# Side-chain requirements of a minibinder against a bacterial PIN domain-containing protein

The target was a bacterial PIN domain-containing protein: MELIDTNIILRYLVNDDDNFYNKAKNILKEAEIGKRKIQVKVVVIAECCYVLESFYKKSKEEIASAMEVFLSQRWLKVEDRSALLSMWNNFRQNLHFVDCYLLALAGTNKYKIITFDKELNKKSEANN

The starting minibinder had the sequence: NIEYRKRQYRYIDRLLRIIKRDLKRMKASGAGSESAKYFFRFARDVLESLEAIVNSAEDADSEEAQELRKQIRKLLKEAQ

The predicted pose of the binder on its target:
Amino acid sequence: MELIDTNIILRYLVNDDDNFYNKAKNILKEAEIGKRKIQVKVVVIAECCYVLESFYKKSKEEIASAMEVFLSQRWLKVEDRSALLSMWNNFRQNLHFVDCYLLALAGTNKYKIITFDKELNKKSEANN
Amino acid sequence: NIEYRKRQYRYIDRLLRIIKRDLKRMKASGAGSESAKYFFRFARDVLESLEAIVNSAEDADSEEAQELRKQIRKLLKEAQ
Repeated sequence: MELIDTNIILRYLVNDDDNFYNKAKNILKEAEIGKRKIQVKVVVIAECCYVLESFYKKSKEEIASAMEVFLSQRWLKVEDRSALLSMWNNFRQNLHFVDCYLLALAGTNKYKIITFDKELNKKSEANN
Repeated sequence: NIEYRKRQYRYIDRLLRIIKRDLKRMKASGAGSESAKYFFRFARDVLESLEAIVNSAEDADSEEAQELRKQIRKLLKEAQ
């Protein structure tokens, strides 16, 4: 089992360098065909979203669409898969990554969220 | 076996629905931009991988497989 780093995912999704893109693509293809097993951690996806938005200036729609497709690939071992797959509509509506993730995790597992953030608390209570 | 194949086709069908929805959203958001090209290339890469799975199945001539292949090829055209 291998952990995939933020830079591998970014090089694959953005392709600002053909050599790094091809290397990242080959790593992902090897996992797809079962030659290696790749785990994706939530914190890595959070960093990807931050870098895509802040450095690469991608819109929330571009980020959400890429993440929905990427994370839905069954050959990836995705941490908190149900939550991480279901957070992207809130992300499109300008909620910060952590709020989107907490709302998705709470909704999936029927957790309560402890927060001083009034907007997050209101959205958590509407999680039915 | 039949249960493994049903799970595989359900996975492909779910991922095709996600890709179809996201292609629509990207096109509606003004997808002629230079940055949007990366999503379309990524979507094509995933679609090609799914097509290879359908074509390699023992029941590749089944109505289910033919319908999935038709959907994949349609989405590949939309992702150009």

All structures and effects on binding were computed rather than measured, and are best read as plausible estimates.

## The second helix and the loop before it

The first round made the swap Y38F in the binder's second helix, where tyrosine had rested against target V14 and N15. The variant was expected to bind about as tightly as the starting sequence, which remained the working design. The phenylalanine lay among target L13, V14, L52, K58, E62 and A66, with a backbone hydrogen bond to E62. Losses elsewhere, including the hydrogen bond from binder S35 to target E62, may have offset these gains.

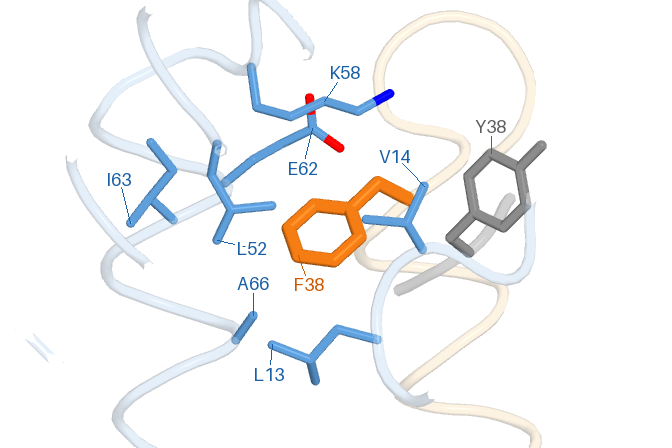
Y38F near target L13, V14, L52, K58 and E62, with the old side chain gray, the new one orange and target residues blue. Only one of the repeated predictions is pictured each time, with dashes for its possible hydrogen bonds; the discussion ignores those that don't recur across predictions.

F42D replaced a ring that had packed against target Y12, L13, A66, V69 and F70. When binding was assessed, the prediction was far weaker than for the working design. No reliable pose emerged, probably because burying a carboxylate in so hydrophobic a patch is costly.

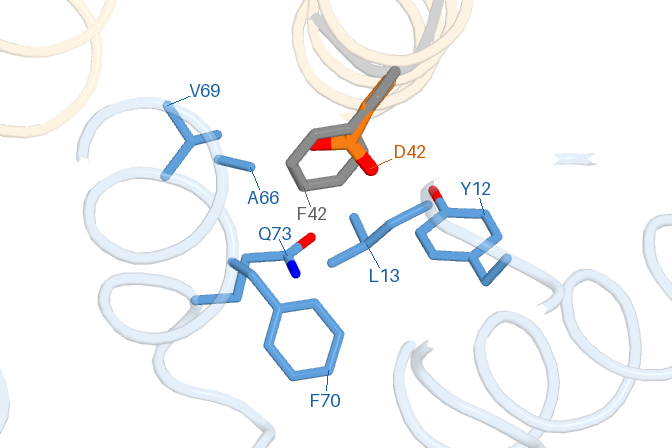
F42D laid onto the earlier design's pose, with target Y12, L13, A66, V69 and F70.

In the binder's loop, S35A altered a serine that touched target K58 and hydrogen-bonded to E62. I judged it a heavy loser for predicted binding. The variant could not be placed with confidence. Since Y38F had lost the same hydrogen bond without net harm, the serine may also have helped shape the loop.

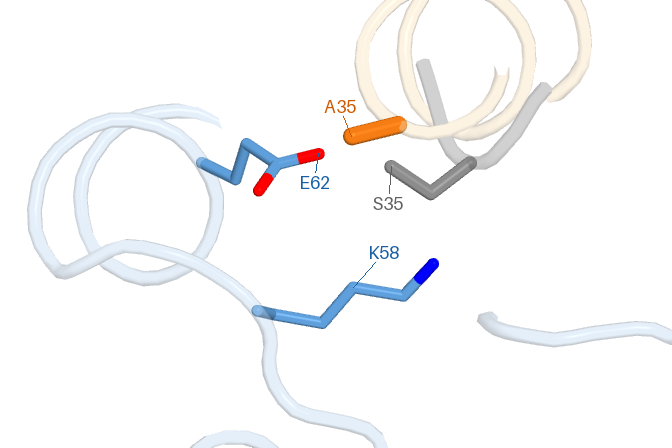
S35A beside target K58 and E62.

## The aromatic side chains of both helices

Y11A removed a first-helix ring that lay against target Q73 and R74 and hydrogen-bonded to the R74 backbone. The computed verdict on binding was much worsened. The pose became uncertain, suggesting that the tyrosine had anchored this end of the helix to the target loop.

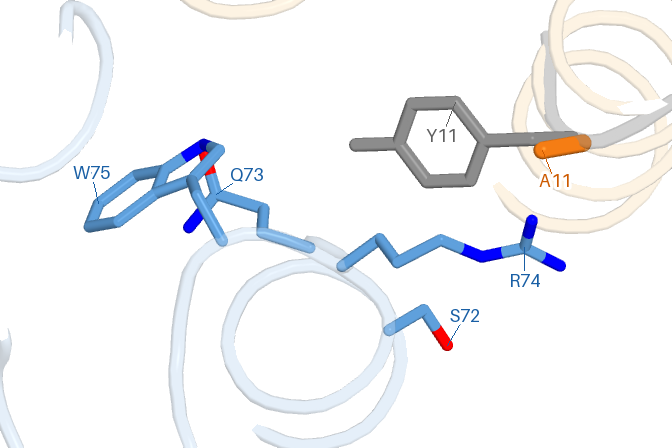
Y11A laid onto the earlier design's pose, with target S72, Q73, R74 and W75.

F42Y added a hydroxyl to the ring facing target Y12, L13, A66, V69 and F70. This variant was expected to bind far more weakly than the working design. The tyrosine kept those neighbours and gained a hydrogen bond to the F70 backbone, but binder M26, S35 and F39 all lost interactions. The larger, more polar ring may have unsettled the surrounding fit.

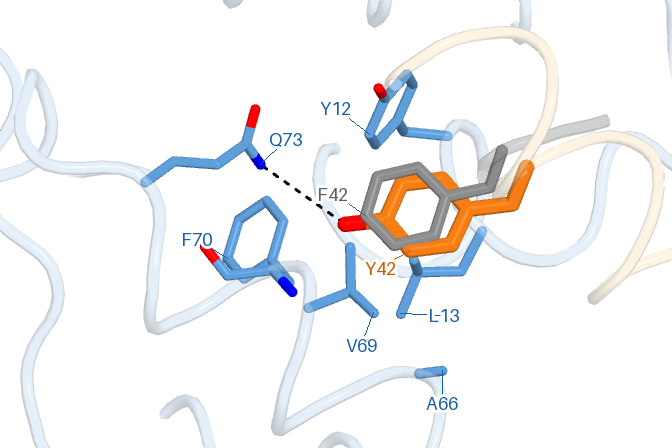
F42Y among target Y12, L13, A66, V69 and F70.

Y38V put a short, branched residue in place of the tyrosine beside target V14 and N15. On assessment, modelled binding fell far below that of the working design. No dependable arrangement was found. Valine probably lacked the reach of either aromatic residue, and it is also a poor helix former.

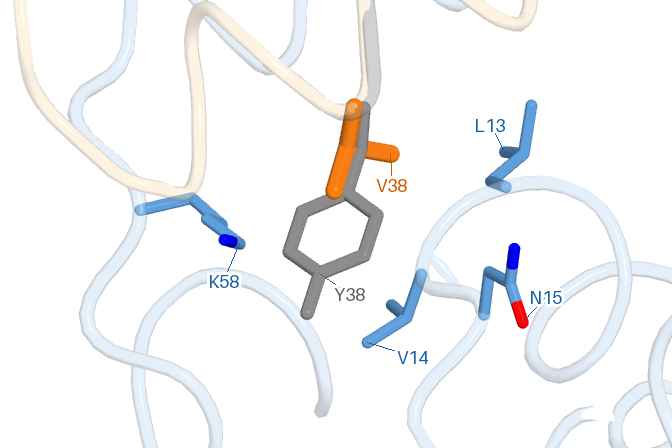
Y38V with target L13, V14, N15 and K58.

F39L changed the next binder residue, whose ring covered target S65, A66 and V69. I counted it a loser for predicted binding, by a wide margin. The complex could not be modelled confidently, so hydrophobicity alone seemed insufficient here, and the broad face of the ring may have mattered.

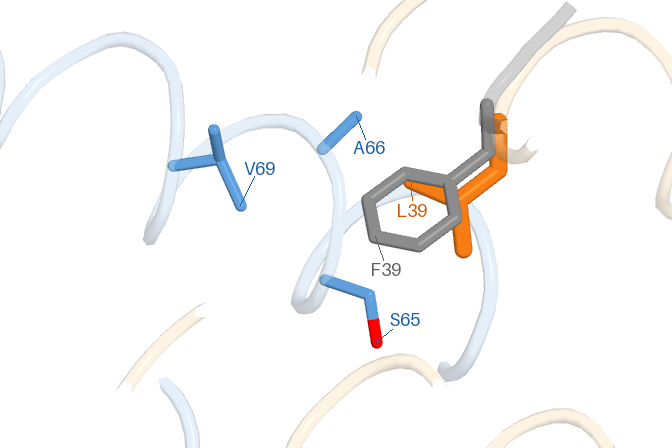
F39L facing target S65, A66 and V69.

## The first helix and the hydrophobic centre

S29T enlarged a first-helix serine that only grazed target E61. The verdict was that predicted binding worsened. Threonine made the same marginal approach to E61, and the contacts did not explain the decline.

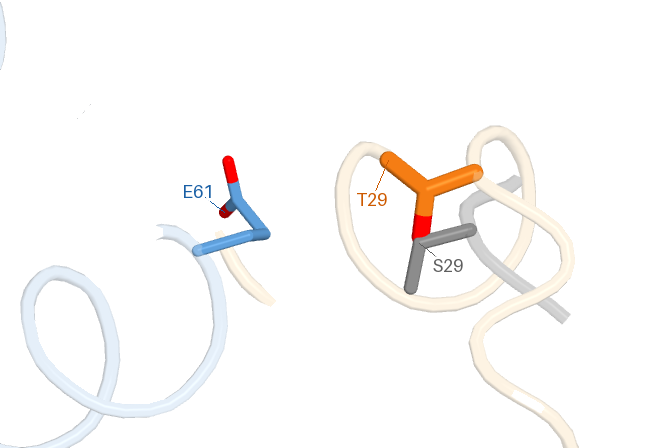
S29T near target E61.

I19Q introduced an amide where the binder's isoleucine had leaned on target V69. Much weaker binding than the working design's was expected of this variant. Its position on the target was unresolved, plausibly because glutamine made a poor partner for a nonpolar valine.

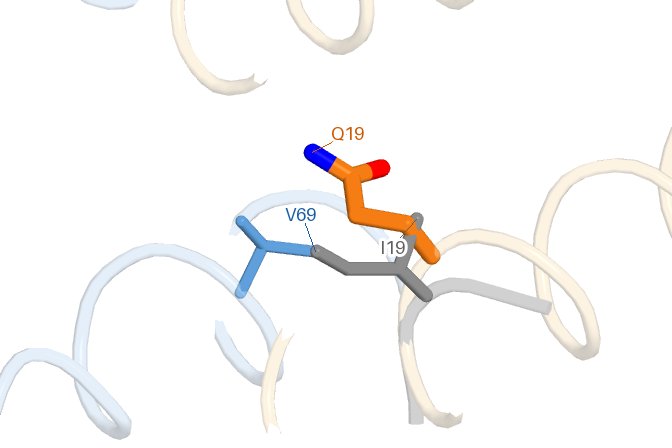
I19Q opposite target V69.

F42L placed an aliphatic side chain where the second-helix ring had met target Y12, L13, A66, V69 and F70. Assessed against the working design, the variant was predicted to bind more strongly, and the swap was carried forward. Leucine retained all these partners except F70, while binder V46 gained contact with target Q73. Taken with the aspartate and tyrosine results, this suggested a site best suited to a compact, wholly nonpolar residue.

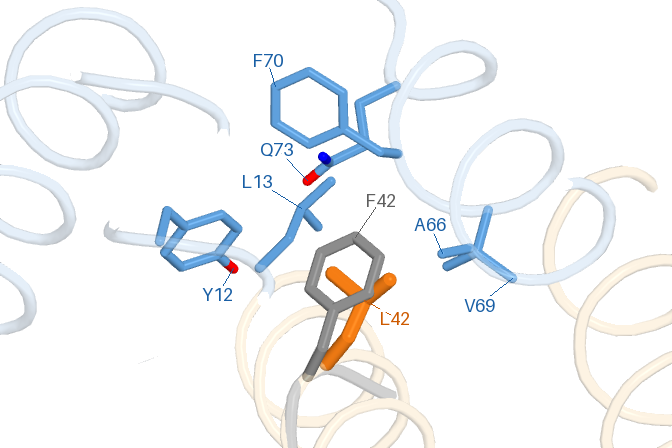
F42L with target Y12, L13, A66, V69, F70 and Q73.

## Along the face of the first helix

With L42 in place, D22N neutralised an aspartate that touched target S65 and formed a salt bridge with R92, but sat near the negative E68. I called it roughly neutral for predicted binding, and it was not kept. Asparagine hydrogen-bonded to target S65, E68 and R92. These bonds and the relief of repulsion may have balanced the lost salt bridge.

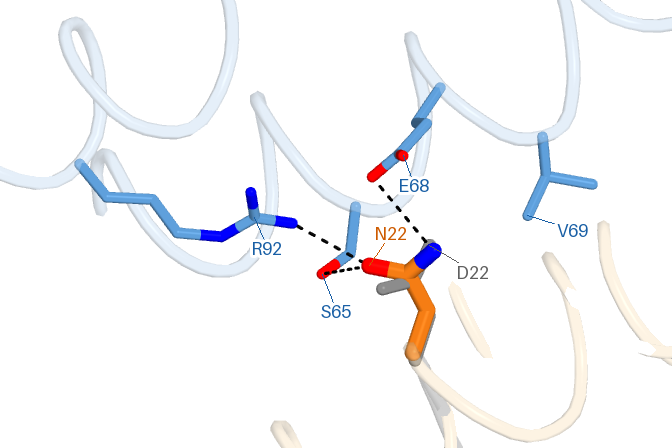
D22N among target S65, E68 and R92.

The next round applied Y11A to the L42 working design, in which the tyrosine still met target Q73 and R74 and bonded to the R74 backbone. The computed verdict was again sharply worsened binding. This time a pose was obtained, with alanine touching only R74. Binder L50 and I53 gained contact with target W75, but apparently could not make up for the ring.

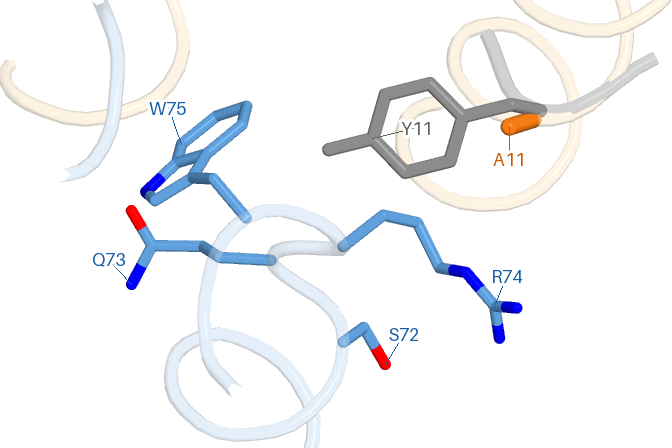
Y11A beside target S72, Q73, R74 and W75.

R25F replaced an arginine that formed a salt bridge with target E68 and lay against E61 and the similarly charged R92. The variant was expected to bind far less tightly than the working design. Phenylalanine preserved the packing on E61 and R92 but could not pair with E68. Losing a positive charge beside these glutamates probably outweighed any relief from R92.

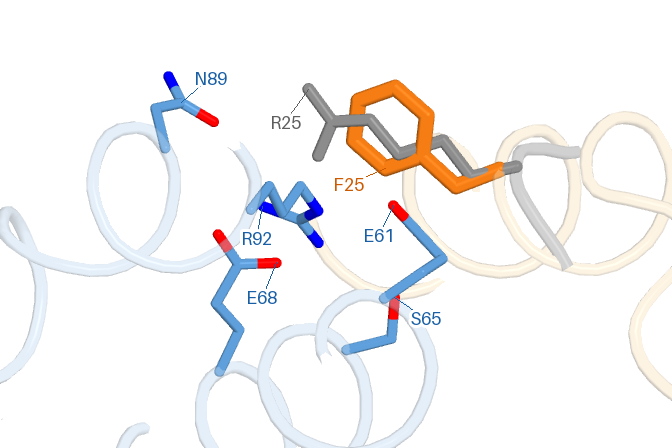
R25F with target E61, E68 and R92.

I19L exchanged the isoleucine against target V69 for its isomer. On assessment, modelled binding was about as strong as that of the working design, which stayed unchanged. Leucine also reached V69. Given the glutamine result, nonpolar character appeared to matter more here than the branching pattern.

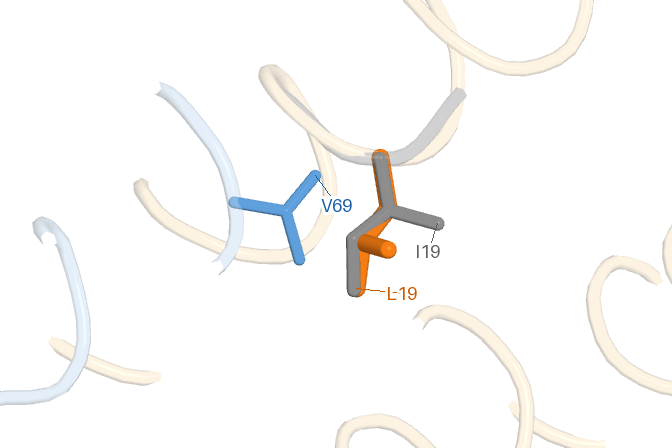
I19L opposite target V69.

## The second helix near target E62

Y38M substituted a flexible thioether chain for the tyrosine, which in the working design touched target V14 and N15 and hydrogen-bonded to the N15 backbone. I rated it a winner for predicted binding, and it joined F42L in the working design. Methionine settled against target L13, L52, K58, E62 and I63. The backbones of binder M38 and F39 now bonded to target E62, while binder S35 ceased to do so. Phenylalanine had occupied much the same site without benefit, so a long, pliable chain may have fitted it better than a rigid ring or a short valine.

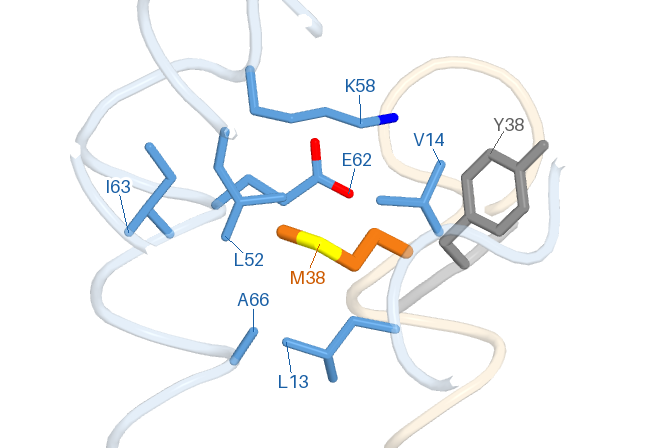
Y38M among target L13, L52, K58, E62 and I63.

F39K put a charge in place of a ring that now lay against target E62 and S65, at a position whose backbone bonded to E62. By the computed verdict, binding worsened greatly, and the swap was dropped. No trustworthy pose was found despite the nearby glutamate. As with leucine, loss of the aromatic surface was a likely cause.

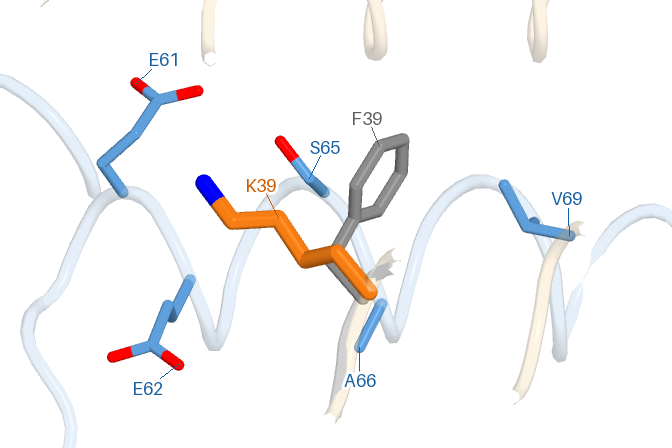
F39K with target E61, E62, S65, A66 and V69.

## The interface as a whole

The best design carried Y38M and F42L and was predicted to bind far better than the starting one: NIEYRKRQYRYIDRLLRIIKRDLKRMKASGAGSESAKMFFRLARDVLESLEAIVNSAEDADSEEAQELRKQIRKLLKEAQ

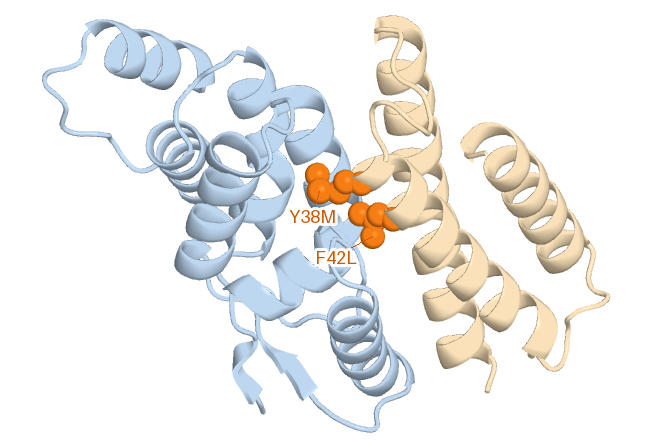
The whole final complex, with the target pale blue, the binder pale orange and the changed side chains M38 and L42 as orange spheres.

The predictions favoured a nonpolar core on the binder's second helix. Leucine was preferred at position 42, against target Y12, L13, A66, V69 and, in the final complex, F70. Methionine was preferred at 38, reaching target L13, L52 and I63, and phenylalanine at 39, beside target E62 and S65. Serine was favoured at 35 in the preceding loop.

On the first helix, the predictions favoured tyrosine at 11 against target Q73 and R74, and isoleucine or leucine at 19 against target V69. Arginine was preferred at 25, near target E61, although its salt bridge to E68 was absent from the final complex. Binder position 22 accepted either aspartate or asparagine.

They argued against polar or charged side chains at binder positions 19, 39 and 42, even where a new hydrogen bond formed, and against phenylalanine at 25 or threonine at 29. Although a smaller residue suited position 42, they disfavoured trimming to alanine at 11 or 35, to valine at 38, or to leucine at 39.